Changing a minibinder against a 2Fe-2S ferredoxin

The target is a 2Fe-2S ferredoxin from Alphaproteobacteria.

Target sequence: MAQITYVEHDGTRHEVQVATGLTVMEGARDNNLPGIEADCGGACACSTCHVYVDAAWVAQLPGMDEMEKDMLDFAWEPDPERSRLTCQIQVTEAMDGLVVHLPEKQV

Starting binder sequence: NEFREAKNEEKELFEKYGVKEAPRIFAMLDEVEKLLPESEREAKRILKEAVFKMREAVLKLFSKEDRIRYFELEARIIMAAMRIIREANQ

Structure prediction before any mutation:
Amino acid sequence: MAQITYVEHDGTRHEVQVATGLTVMEGARDNNLPGIEADCGGACACSTCHVYVDAAWVAQLPGMDEMEKDMLDFAWEPDPERSRLTCQIQVTEAMDGLVVHLPEKQV
Amino acid sequence: NEFREAKNEEKELFEKYGVKEAPRIFAMLDEVEKLLPESEREAKRILKEAVFKMREAVLKLFSKEDRIRYFELEARIIMAAMRIIREANQ
């Protein structure tokens, strides 16, 4: 388990316990959080599971593969420094305390 | 090819909803197909513009079920385009 905090654009915080092996996107979806739509029916690498990773955490996450980098170009207002697709981030114990910021829009 | 297949499936979906901008949007996707892989930067610019135009129509007009289908097809189009580019650069 890792505690992941999802912060909405308006600052509302959701602290969620997510089982290791699930993705950060699945943590949000399974808890019905707004702001991560995953509109592709749970298919990996869709551009609608976009978040901005908190600055304290950017360097601690596993790197992006080329597919994630390509799909991020099509996300809403991507930030080369902080943007990730949460369907591509499998939760590990090292991610306990992870903070991600939900964009204003996914599309 | 995968790009064309996904494009044609999206076109059918847009025709179902009578999207007024569909002819322009799919002409843009046809141009992307012609520009790849040689004109990578321009193809990506056009593709991004087309994707955002499609999203505007989808969010206004499509049922929930067809929005899900749309985004599956969108991902297929994007990934097929990027695969063509990567294969040409190998």

All structures and outcomes here are computed, not measured, with each change judged by how a predicted interface fares.

In helix 4 of the binder, A75 only grazes target M71. What does A75K do?

Result: The modelled interface improves, and this variant becomes the current lead. K75 lies against target M67 and M71, so its long hydrocarbon stem probably covers nonpolar surface that alanine cannot reach.

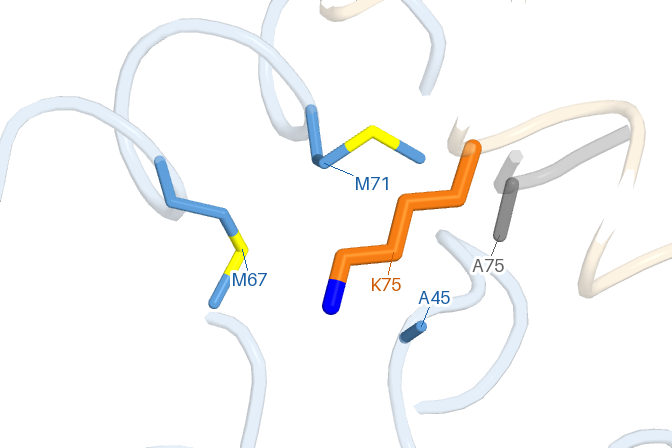
A75K beside target A45, M67 and M71, with the old side chain gray, the new one orange and target residues blue. The close-ups each come from a single predicted structure, whose polar contacts are dashed; the discussion ignores those that don't recur across predictions.

Binder M79, a helical turn further along, rests on target M67. How does M79V compare with the current lead?

Result: It ranks about the same and is not kept. The shorter valine only brushes target M67 and M71, suggesting that close packing here contributes little.

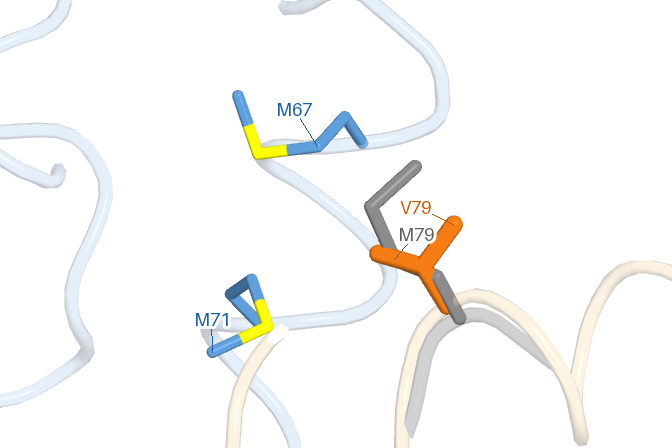
M79V with target M67 and M71.

Binder L47, in helix 3, leans on target F74, while binder R86, in helix 4, touches target E66 and forms a salt bridge with D70. What follows from L47S+R86K?

Result: The pair is predicted to impair binding severely, and the binder cannot be placed reliably. Lysine keeps the positive charge whereas serine gives up a hydrophobic side chain, making L47S the likelier cause, though the changes are not separated.

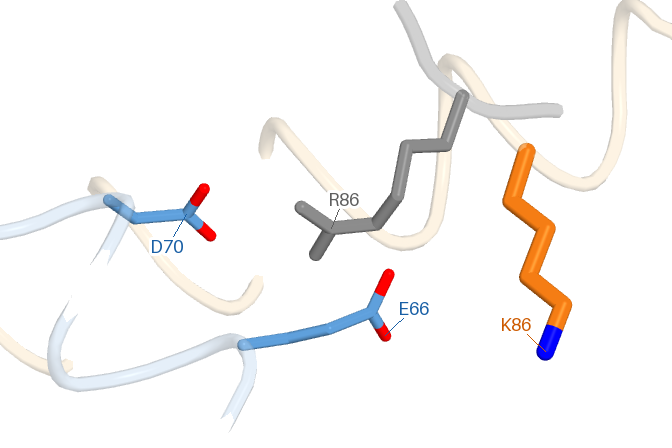
R86K near target E66 and D70, with the variant overlaid on the earlier design's pose.

What if binder L47, the neighbor of target F74, undergoes L47I alone?

Result: The ranking holds steady, and leucine stays. Isoleucine also meets target F74, apparently supplying similar hydrophobic bulk despite its different branching.

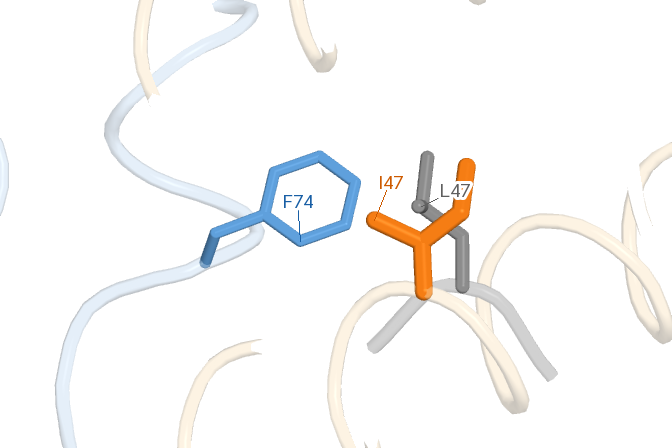
L47I with target F74.

Binder L59, in helix 3, contacts V107, the target's last residue. What is the effect of L59F?

Result: Predicted binding is essentially unchanged, so the current lead stands. The ring touches the same valine, and its extra size seems to add nothing.

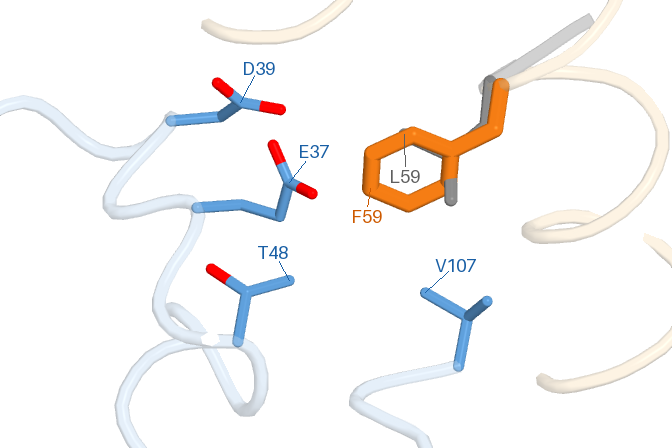
L59F with target E37, D39, T48 and V107.

Neither binder P23, in helix 2, nor E56, in helix 3, has a lasting contact with the target. How does P23K+E56R fare?

Result: It ranks better, and both changes join A75K in the current lead. Neither new residue holds a steady contact, so the contacts do not explain the gain. Added positive charge may suit this acidic target, or removing proline may stabilize helix 2.

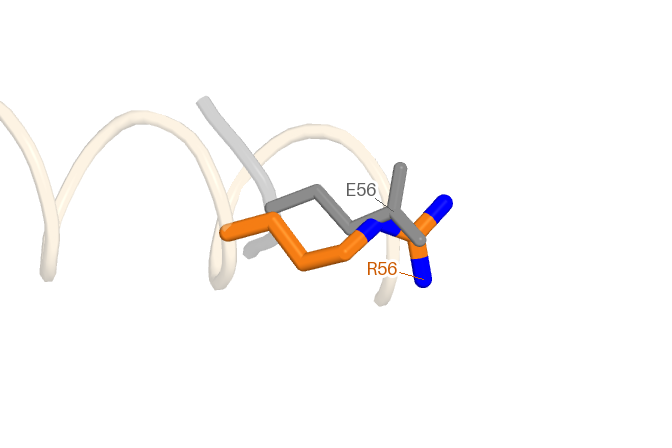
E56R, with no target residue close enough to be drawn.

Binder K53, in helix 3, makes no persistent target contact, and binder K75 now lies against target A45, M67 and M71. What happens with K53L+K75A?

Result: The modelled interface deteriorates, and the pair is dropped. The binder shifts, L53 stays clear of the target, and alanine retains only target M71. Undoing the earlier gain at position 75 is a plausible cause, although K53L may contribute.

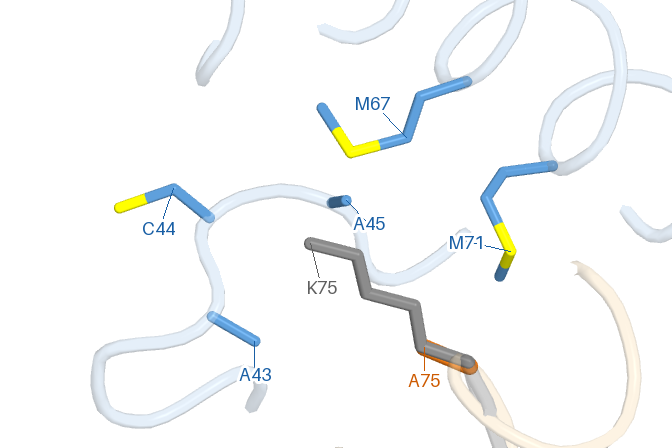
K75A with target A43, C44, A45, M67 and M71.

Binder M79 still sits on target M67. What does M79F bring?

Result: There is no appreciable change in rank, and methionine remains. The ring reaches target M67 and M71, but binder K75 loses its contact with M67, so the two neighbors may simply be trading the same surface.

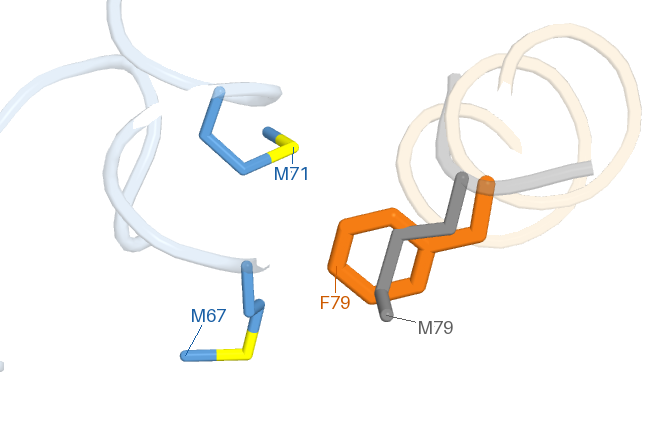
M79F with target M67 and M71.

Binder F52, in helix 3, nestles against target F74, W76 and V107. How does F52I compare?

Result: This change is predicted to impair binding and is discarded. Isoleucine keeps no steady target contact, and binder K48 loses its hydrogen bond to the backbone of target D73. Hydrophobicity alone seems insufficient without the reach and flat face of the ring.

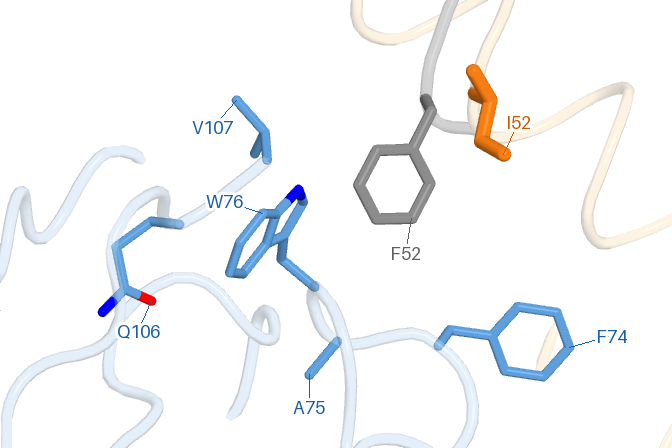
F52I with target F74, A75, W76, Q106 and V107.

Binder F71, in helix 4, touches target C40 and T48, and binder R86 now forms salt bridges with target E66 and D70. What comes of F71M+R86Y?

Result: The variant ranks far worse. Methionine contacts target A43 and C46 instead, tyrosine finds no stable partner, and binder K44 loses its salt bridge to target D73. The lost charge pairing probably matters, but the missing ring at position 71 could share the blame.

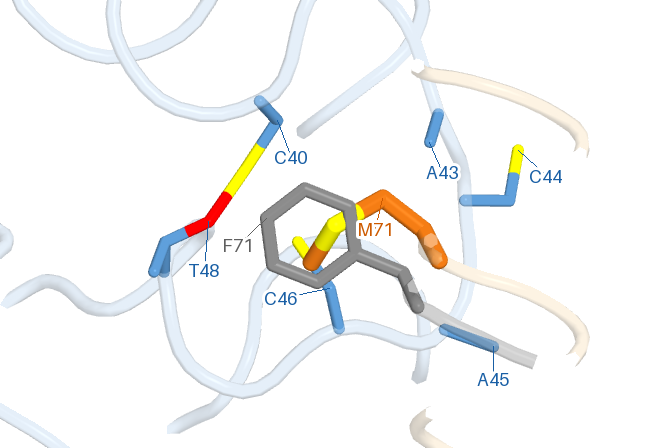
F71M with target C40, A43, C44, A45, C46 and T48.

Binder E74, in helix 4, has only light contact with target S47 and M71. What does E74R do to the current lead?

Result: The modelled interface deteriorates sharply. Arginine hydrogen-bonds to the backbone of target A45 and C46, and the binder moves. Binder R55 gains salt bridges to target E37 and D39 but loses its bond to the backbone of target F74, while target W76 parts from binder F52 and target V107 from binder L59. The long side chain appears to pull the binder out of a better fit, despite the new polar contacts.

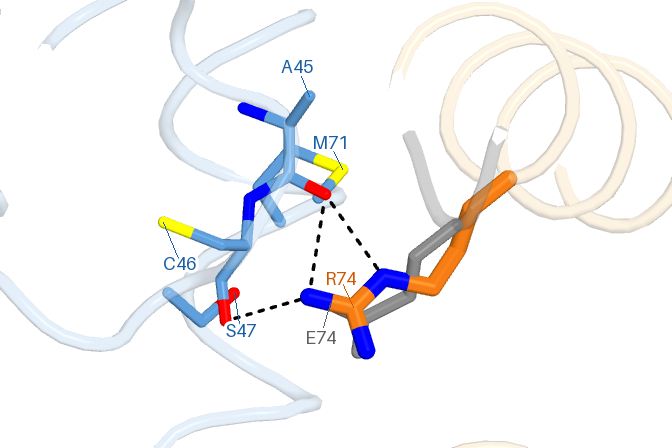
E74R with target A45, C46, S47 and M71.

Binder K75 spans target A45, M67 and M71. How does K75Q rank?

Result: It comes out about level, and lysine is retained. Neutral glutamine still touches target A45 and M71, which suggests that this position offers packing and has no need of a charge.

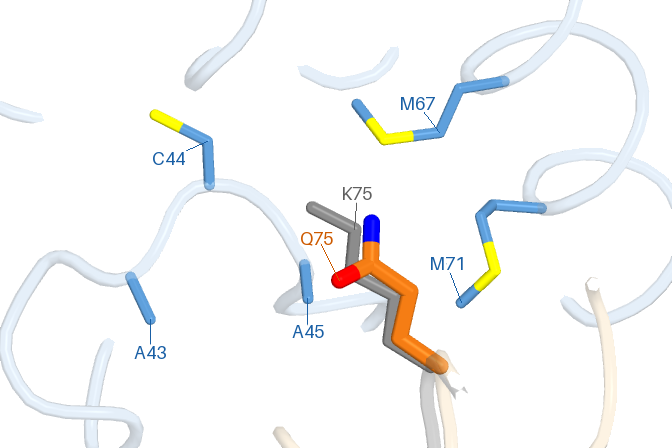
K75Q with target A43, C44, A45, M67 and M71.

In helix 4, binder R67 forms a salt bridge with target D39, and binder M82 rests against target D70. What is the outcome of R67E+M82G?

Result: Predicted binding weakens, so neither change is kept. Glutamate puts a negative charge beside target D39, and glycine scarcely reaches target D70. Repulsion, lost packing and glycine's tendency to loosen helices could each play a part.

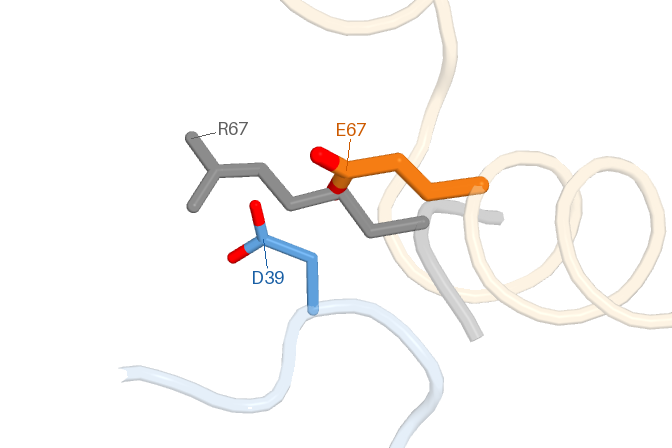
R67E with target D39.

Binder L47 remains in contact with target F74. What about L47D?

Result: This variant ranks far worse, and no dependable binding arrangement emerges. A short, charged side chain is probably a poor partner for the aromatic ring. Since isoleucine is tolerated, this also strengthens the suspicion that serine drove the loss in L47S+R86K.

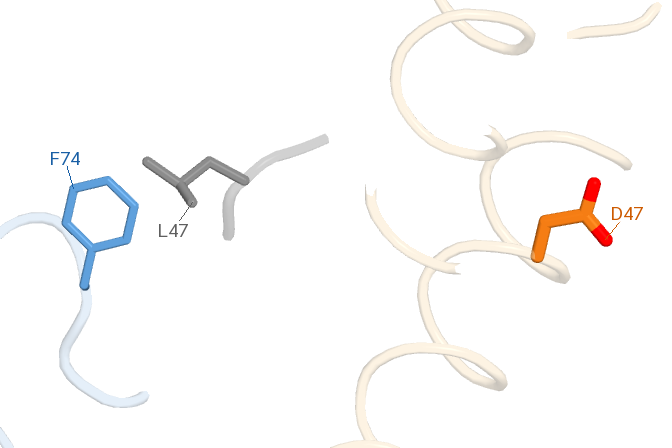
L47D near target F74, with the variant overlaid on the earlier design's pose.

With binder L47 on target F74 and binder F71 on target C40 and T48, how does L47I+F71W perform?

Result: The modelled interface is about as good as before, and the current lead stays. Isoleucine again meets target F74, while tryptophan lies against target C46 and T48. This loop seems to have room for a larger ring without rewarding it.

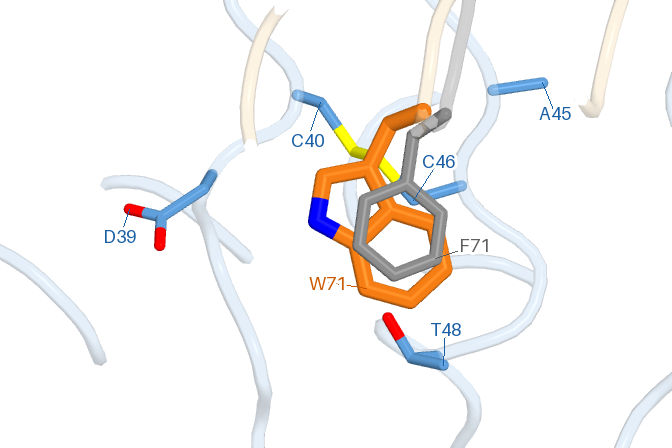
F71W with target D39, C40, A45, C46 and T48.

Binder K75 still covers target A45, M67 and M71. What does K75V do?

Result: The change is predicted to improve binding, and valine enters the current lead. It contacts target M67 and M71, and binder I78 now reaches target D70. A compact nonpolar group may fit the methionines more snugly than flexible lysine or glutamine, while filling more space than alanine.

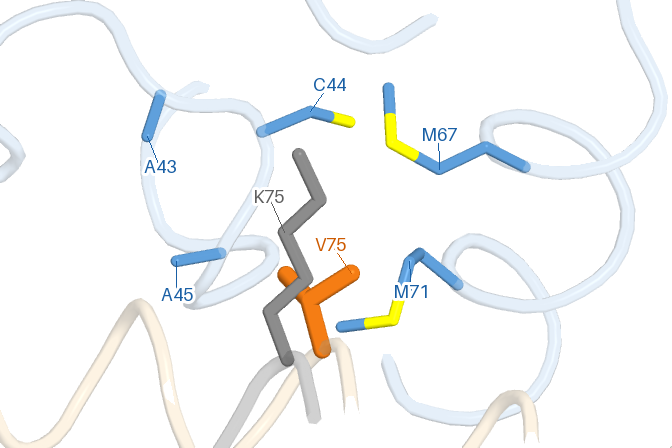
K75V with target A43, C44, A45, M67 and M71.

Binder R86 pairs with the acidic target residues E66 and D70. How does R86N turn out?

Result: It ranks worse, and arginine stays. Asparagine hardly reaches target D70, and binder V75 loses touch with target M67. A short, neutral side chain cannot replace the salt bridges, which likely explains the decline.

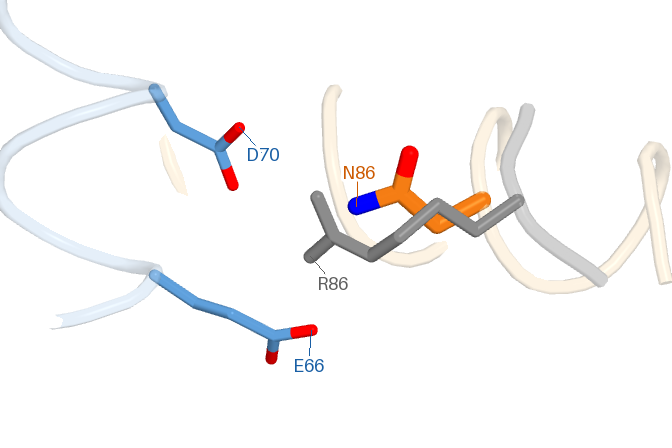
R86N with target E66 and D70.

Binder F52 now fits against target F74, A75, W76 and V107. What is the effect of F52Y?

Result: The modelled interface deteriorates, and phenylalanine is kept. Tyrosine hydrogen-bonds to the backbone of target A75, but the ring's packing disappears, as does binder K48's bond to that backbone. Accommodating the hydroxyl probably costs more than the new bond returns.

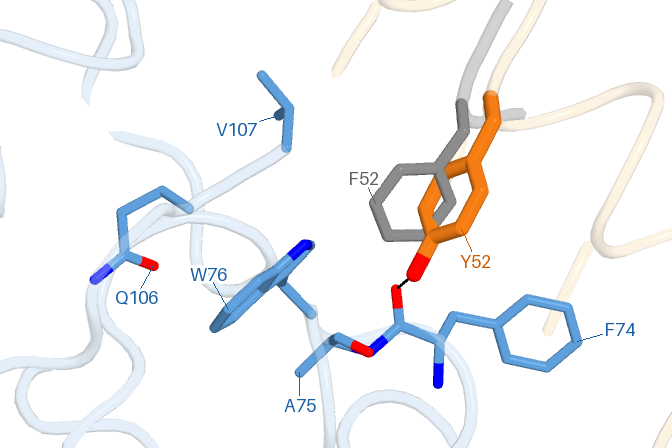
F52Y with target F74, A75, W76, Q106 and V107.

The best design overall carries P23K+E56R+A75V relative to the start. It ranks far better than the starting binder, and its interface is predicted with confidence.

Final binder sequence: NEFREAKNEEKELFEKYGVKEAKRIFAMLDEVEKLLPESEREAKRILKEAVFKMRRAVLKLFSKEDRIRYFELEVRIIMAAMRIIREANQ

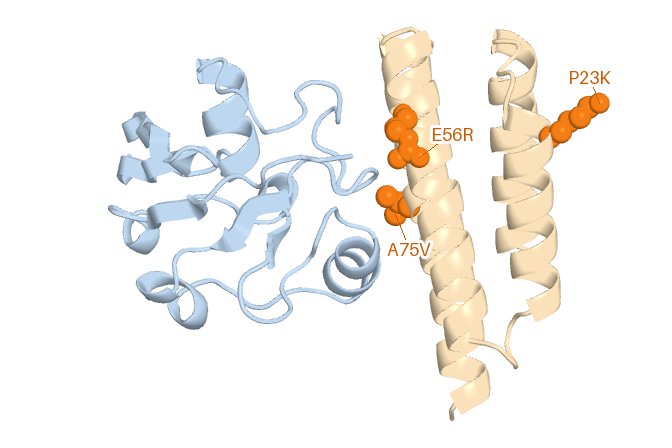
The final complex, with the target pale blue, the binder pale orange and side chains that differ from the start as orange spheres.

For this target, the predictions favor a hydrophobic face built around target F74 and the nearby methionines. On binder helix 3, that means leucine or isoleucine at position 47, and phenylalanine at 52 to reach target W76 and V107 as well. On helix 4, valine is the best residue tried at 75, against target M67 and M71. Binder positions 59 and 79 accept other nonpolar side chains, and 71 appears to accept either phenylalanine or tryptophan.

Around this face, the predictions favor binder R86 opposite target E66 and D70. The final model also has binder K44 paired with target D73, binder K48 and R55 bonded to the target backbone, and binder I78 against target M71 and F74, though none of these is varied. Binder K23 and R56 help as a pair without steady contacts.

The predictions argue against aspartate and probably serine at binder position 47, isoleucine or tyrosine at 52, arginine at 74, a neutral residue at 86, and the combination R67E+M82G. In these models, a new hydrogen bond is a poor trade when it displaces existing packing.